The target, a zinc finger CGNR domain-containing protein from Actinomycetes: MHFNPYGGPAALVAADLVNAGSASELLAGMVRNGMAIEALTDGEAALIGAWAVRLRPVFAAREGDRPELVNELLAEAACRPYITTHDGKPPHLHYSAEDAGPVGRVRAYTTGGLAHLVCEASDRLGICSREGCETAYVDTSRNGRRRFCSTRCATRVHVAEHRARQVSA

The starting design, a 63-residue minibinder: LPGRRISALEFAQLLGRARSREEFERIVREAFAAADPELRRLWEEVASMVREPQLRRIERAAQ

Modelled complex:
Amino acid sequence: MHFNPYGGPAALVAADLVNAGSASELLAGMVRNGMAIEALTDGEAALIGAWAVRLRPVFAAREGDRPELVNELLAEAACRPYITTHDGKPPHLHYSAEDAGPVGRVRAYTTGGLAHLVCEASDRLGICSREGCETAYVDTSRNGRRRFCSTRCATRVHVAEHRARQVSA
Amino acid sequence: LPGRRISALEFAQLLGRARSREEFERIVREAFAAADPELRRLWEEVASMVREPQLRRIERAAQ
């Protein structure tokens, strides 16, 4: 993927939320990718977790099915894009309602990021190809089509394939 | 696995893995039966966010 300033970090938040197993992992994913959120109540974490359940199908879908799924999210997230120049940065698109709490901001931000990525480089979304792994990913590499969530999963598959070839000898 | 000790986040994740309407509604019933009254409102909100989109996805996958 060429770096798209409008969708890159937001799509990474979406992947981290989908992969999170706890409230602390949800928050860590949001903060890691630049959302200004200090803490989540238990209720907020639960609702963001429920939203992550809504996001996962976008990563798992065939490329051609993604626009319809993201359009459903857009209709629900009440995204109202606008251009901002906050903090002296060049003009850029912003998708969150300013009066939204953390749940509303996360919904708008992640939906906007997935919408941009589906338009720009939908084939960079995926679920890890290793059998038994359900980790969602965004491929930010320039060199190839990533099929695994990590080098660890890629290595595990390659080692298993190597061992299988040696048995036939 | 559904149970008395699952969190609302775990509940959401179980609902997202349901493969049929029957399984979805069973998970909801078991969770509400086990939940404190205060937690039932939160869990109802969680279920509401997931329910119709998940059921549509199940129906589409069956076609």

The site is mostly helical, running from target G43 to P57, with a loop at A20 to S22 and several charged residues nearby. The binder meets it with its first and third helices. All structures and outcomes here are computed, and none is measured. Every edit is in the binder and is made on the baseline, the best design so far.

Problem. Do R17Y, L42Y and R56H together disrupt association with the target?

Solution. Yes, predicted association is far weaker. Binder Y17 trades a salt bridge with target E134 for a hydrogen bond and packing with target R56. Binder H56 loses the bridge to target E72, and Y42 keeps target G43 and L47 but not A46. Lost charge pairing may matter, but no edit is isolated.

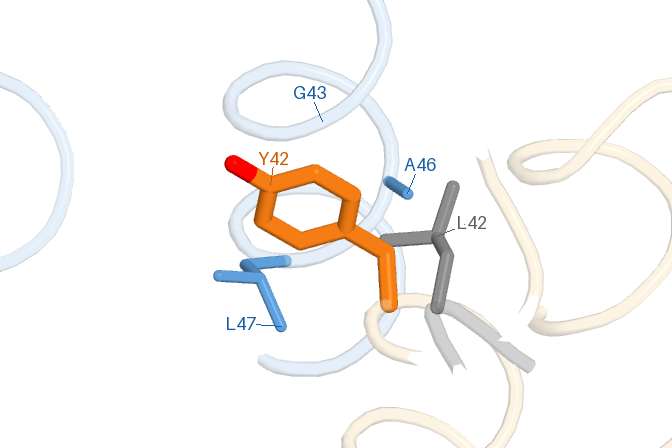
L42Y beside target G43, A46 and L47, with the old side chain gray, the new one orange and the target's residues blue. Throughout, dashed lines are the polar contacts of just the one model drawn; the description keeps to bonds found in a majority of the models.

Problem. What would you anticipate from A8K, A12K and V50F?

Solution. A large predicted decline, with no reliable placement of the binder. In the baseline, binder A8 grazes target A46, A12 rests on target A50, and V50 meets target A50 and V53. Three larger side chains plausibly crowd this close fit.

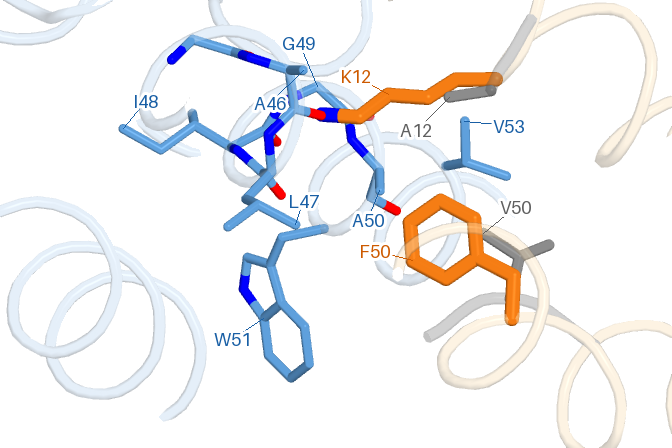
V50F and A12K laid onto the baseline's pose, near target A46, G49, A50 and V53.

Problem. Is E45V an upgrade over the baseline?

Solution. No, it is a large predicted downgrade. Valine lies against target L47 as glutamate did, while binder R60 loses its salt bridge to target E68. The contacts hardly explain so large a fall. Valine branches close to the backbone and may suit this third-helix position poorly.

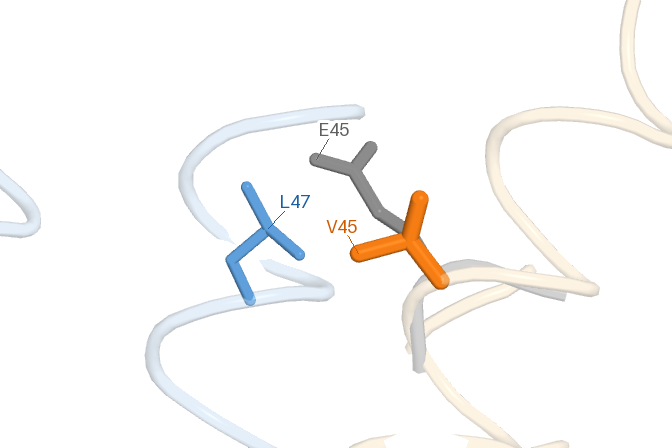
E45V next to target L47.

Problem. L42Q: keep or toss?

Solution. Either, as predicted binding is about the same, so the baseline stands. Leucine covers target G43, A46 and L47, whereas glutamine touches only A46. Binder E45 also leaves target L47, and binder L9 shifts from target L26 to G21. Position 42 apparently tolerates a polar side chain of similar size.

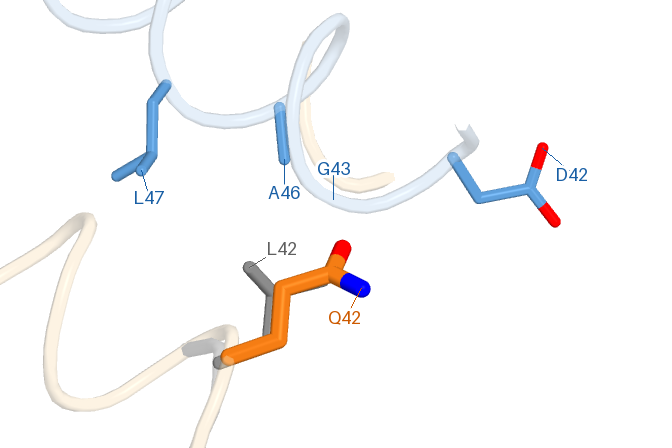
L42Q with target D42, G43, A46 and L47.

Problem. A colleague wonders whether the L9R, R17H, R56L mutant binds better or worse than the baseline. What is your opinion?

Solution. Far worse, by prediction, and the model cannot settle on a complex. Arginine puts a charge where binder L9 nestles against target S22, L26 and G49. The other edits remove the arginines paired with target E134 and E72. Any of these could contribute.

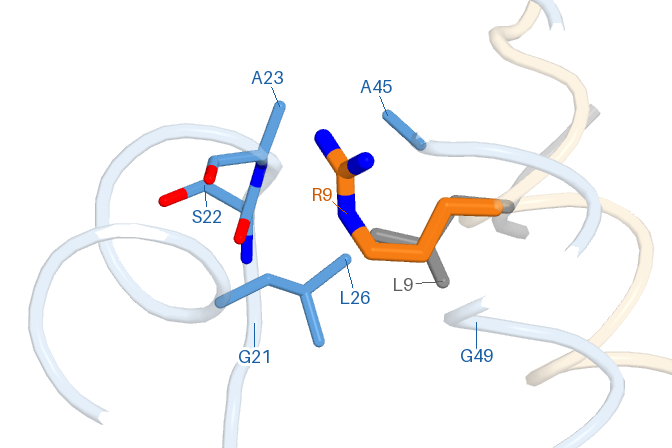
L9R among target G21, S22, A23, L26, A45 and G49.

Problem. Do L9F, E45I and V46T make the binder bind better?

Solution. No, it is predicted to bind far worse. Binder F9 adds target A20 and G21 to leucine's contacts, but binder Q13 loses its hydrogen bond to the A20 backbone. I45 only brushes target L47, and the more polar T46 loosens the packing on target A46. Position 45 again carries a side chain branched near the backbone, though its share of the loss is unknown.

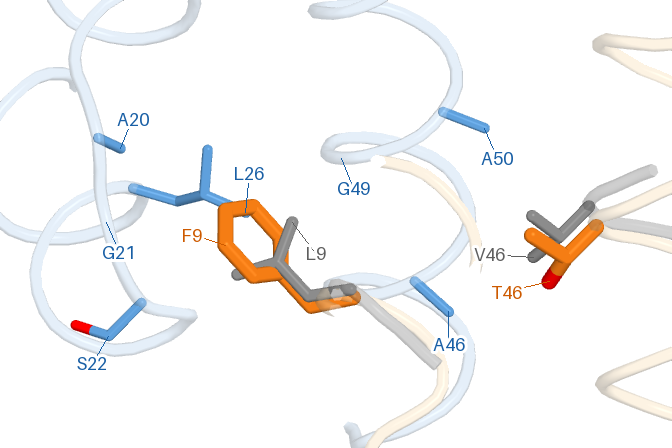
L9F and V46T with target A20, G21, S22, L26, A46, G49 and A50.

Problem. Do R17W, L42S and R57M disrupt association?

Solution. Yes, predicted association falls sharply. Binder W17 lies against target R56 and E134 but cannot form a salt bridge, and the short S42 loses hold of the target. Binder M57 preserves the contact with target P57, while binder M49 loses its backbone hydrogen bond to target R54. These effects cannot be separated.

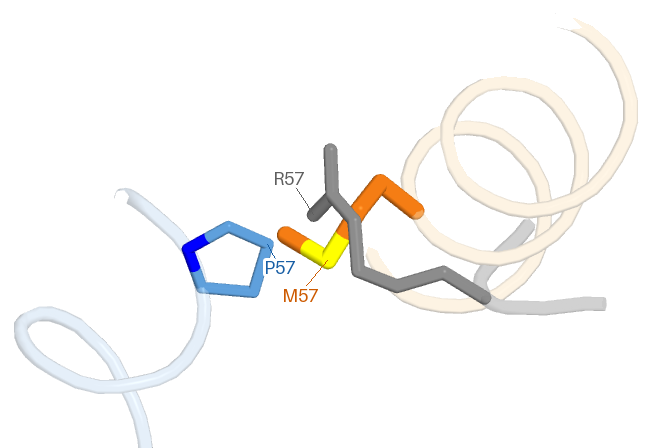
R57M against target P57.

Problem. If you tried A18S, what would you anticipate?

Solution. Essentially no predicted change, and the baseline stays. Position 18 sits in a binder loop, where neither alanine nor serine makes lasting contact with the target, so the added hydroxyl has no partner there.

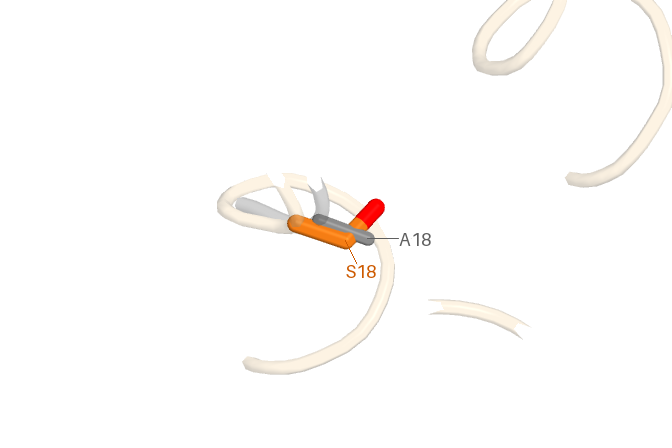
A18S, with no target residue near enough to draw.

Problem. Is F32L an upgrade?

Solution. No, it is a predicted sideways move and is not adopted. Neither side chain engages the target from this spot in the binder's second helix, and leucine preserves the hydrophobic character.

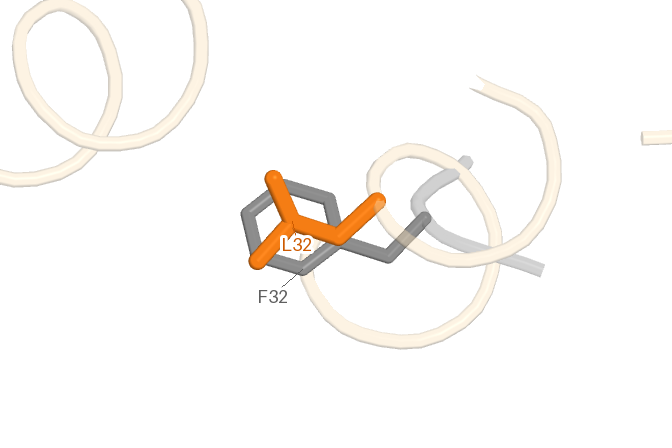
F32L, with no target residue close enough to show.

Problem. V50F alone: keep or toss?

Solution. Toss, since predicted binding worsens. Phenylalanine keeps target A50 and V53 and adds R54. However, binder L9 leaves target S22 and L26, and binder Q13 loses its bond to target A20. The bulky ring seems to gain local contact at the cost of unseating the first helix.

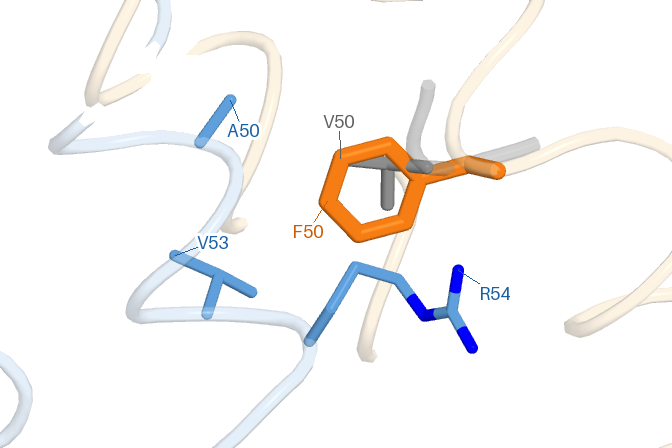
V50F facing target A50, V53 and R54.

Problem. A colleague asks whether M49N binds more strongly or more poorly than the baseline. What do you think?

Solution. Neither, as predicted binding is comparable, and methionine stays. It lies across target L47, A50 and W51, with a backbone hydrogen bond to target R54. Asparagine gives these up and hydrogen-bonds to target R107, which may offset the lost packing.

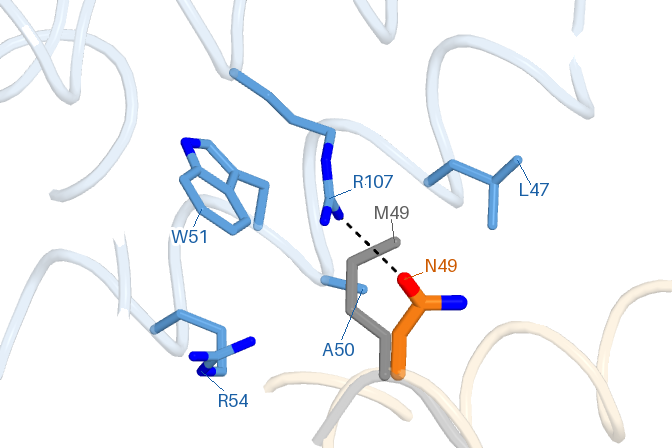
M49N near target L47, A50, W51, R54 and R107.

Problem. Does Q13Y make the binder bind better?

Solution. Yes, predicted binding goes up, and this mutant becomes the baseline. Tyrosine retains the hydrogen bond to the target's A20 backbone and adds packing on target G21 and G49. Glycines have no side chain, so they probably leave room for a flat ring. Binder L9 trades target G49 for A23 and A46. The gain comes even though binder R17 loses its bridge to target E134.

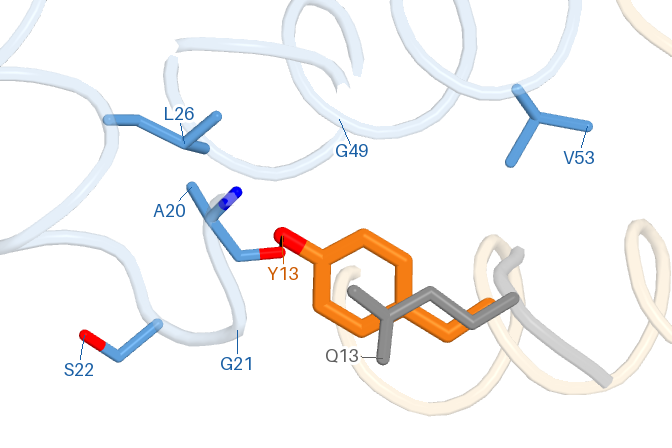
Q13Y with target A20, G21, S22, L26, G49 and V53.

Problem. Does E45R disrupt association?

Solution. No, predicted association is about the same, and E45 is retained. Arginine rests on target L47 just as glutamate does, despite the reversed charge. Set beside E45V, this suggests that a long, helix-friendly side chain matters more here than the sign of its charge.

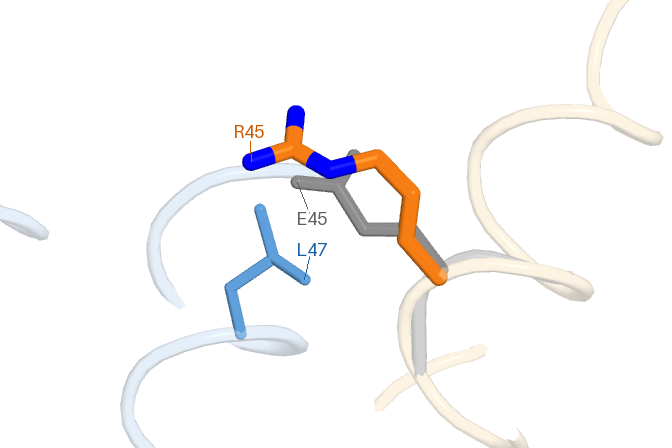
E45R alongside target L47.

Problem. What would you anticipate from W43M, S48E and V50I?

Solution. A predicted improvement, and all three edits join Y13 in the new baseline. Binder positions 43 and 48 make no persistent target contact before or after. I50 keeps target A50 and V53, while binder V46 gains target A50 and binder E45 leaves target L47. Isoleucine's extra carbon may fill space without phenylalanine's bulk, but the other edits could help through the binder's fold.

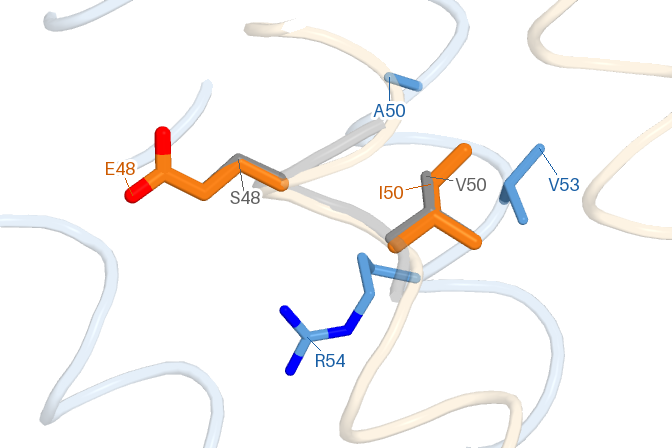
V50I and S48E with target A50, V53 and R54.

Problem. Are V46F, M49D and I50L together an upgrade?

Solution. No, they are a large predicted downgrade, with no dependable binding pose. In the baseline, all three positions touch target A50. A ring at 46 may crowd that surface, aspartate brings charge near target W51, and leucine reshapes the contact with target V53. Which matters most is unresolved.

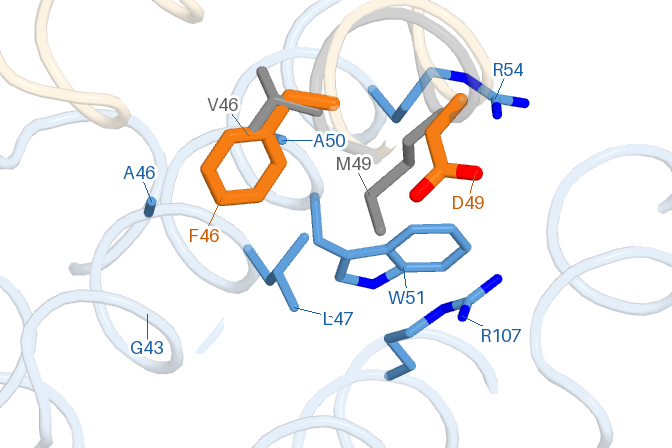
M49D and V46F laid onto the baseline's pose, near target A46, L47, A50, W51 and R54.

Problem. A8G, A34K and P37D: keep or toss?

Solution. Either, since predicted binding hardly moves, and the baseline is kept. Binder G8 skims target A46 as alanine did. Binder positions 34 and 37, in the second and third helices, have no regular target contact, so their new charges probably face solvent.

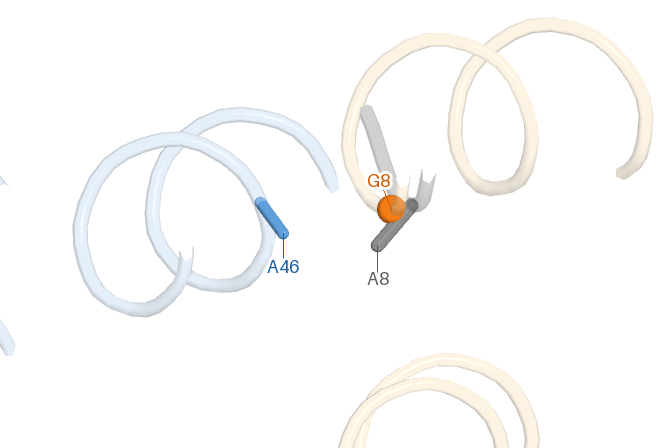
A8G beside target A46.

Problem. A colleague wants to know whether Y13Q, L42W and P53Y bind better or worse than the baseline. What would you say?

Solution. Far worse, by prediction. Binder Q13 still bonds to the target's A20 backbone but loses the ring's contact with G21. W42 keeps target G43 and L47, while both it and binder L9 lose target A46. Binder Y53 adds target P57 to its contact with R54. Reversing the earlier gain at 13 likely contributes, though the two new rings may also be costly.

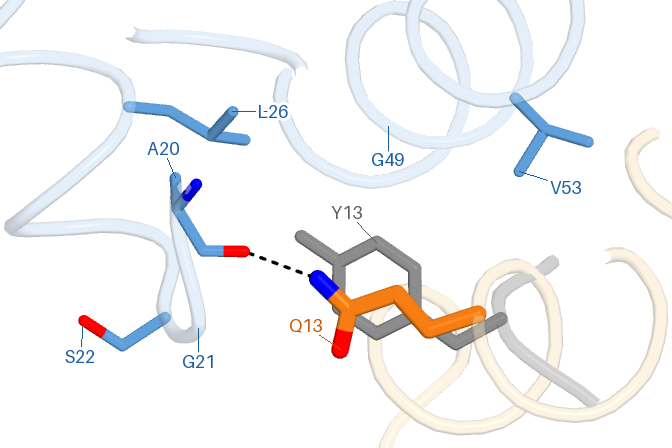
Y13Q with target A20, G21, S22, L26, G49 and V53.

The best design overall carries Q13Y, W43M, S48E and V50I. It is predicted to bind far better than the start, through a confidently modelled interface.

Its sequence: LPGRRISALEFAYLLGRARSREEFERIVREAFAAADPELRRLMEEVAEMIREPQLRRIERAAQ

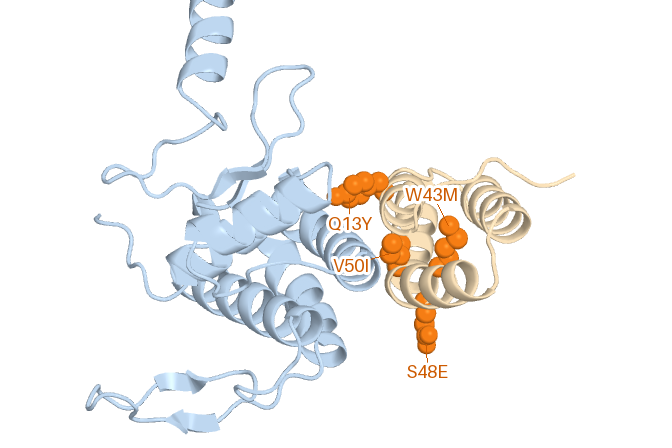
The final complex, with the target pale blue, the binder pale orange and the side chains that differ from the start as orange spheres.

The predictions favor a close, largely nonpolar fit against target A46, A50 and V53. On the binder's third helix, that means compact V46 and I50, with L42 and M49 alongside, although glutamine at 42 or asparagine at 49 serves about equally well. On the first helix, L9 meets target S22, A23, L26 and A46, and the small A12 sits on target A50. The clearest single gain is tyrosine at 13, which both hydrogen-bonds to the target loop and packs against it.

At the rim, binder P53 and R57 rest on target R54 and P57. Binder R56 pairs with target E72, and the final model again shows binder R17 paired with target E134. Keeping these arginines is prudent, though neither is tested alone.

The predictions argue against phenylalanine at binder position 50 and valine at 45, where long glutamate or arginine fares better. More tentatively, since the evidence comes from combined edits, they discourage added bulk or charge at 9, 12 and 46, and aromatic rings at 42.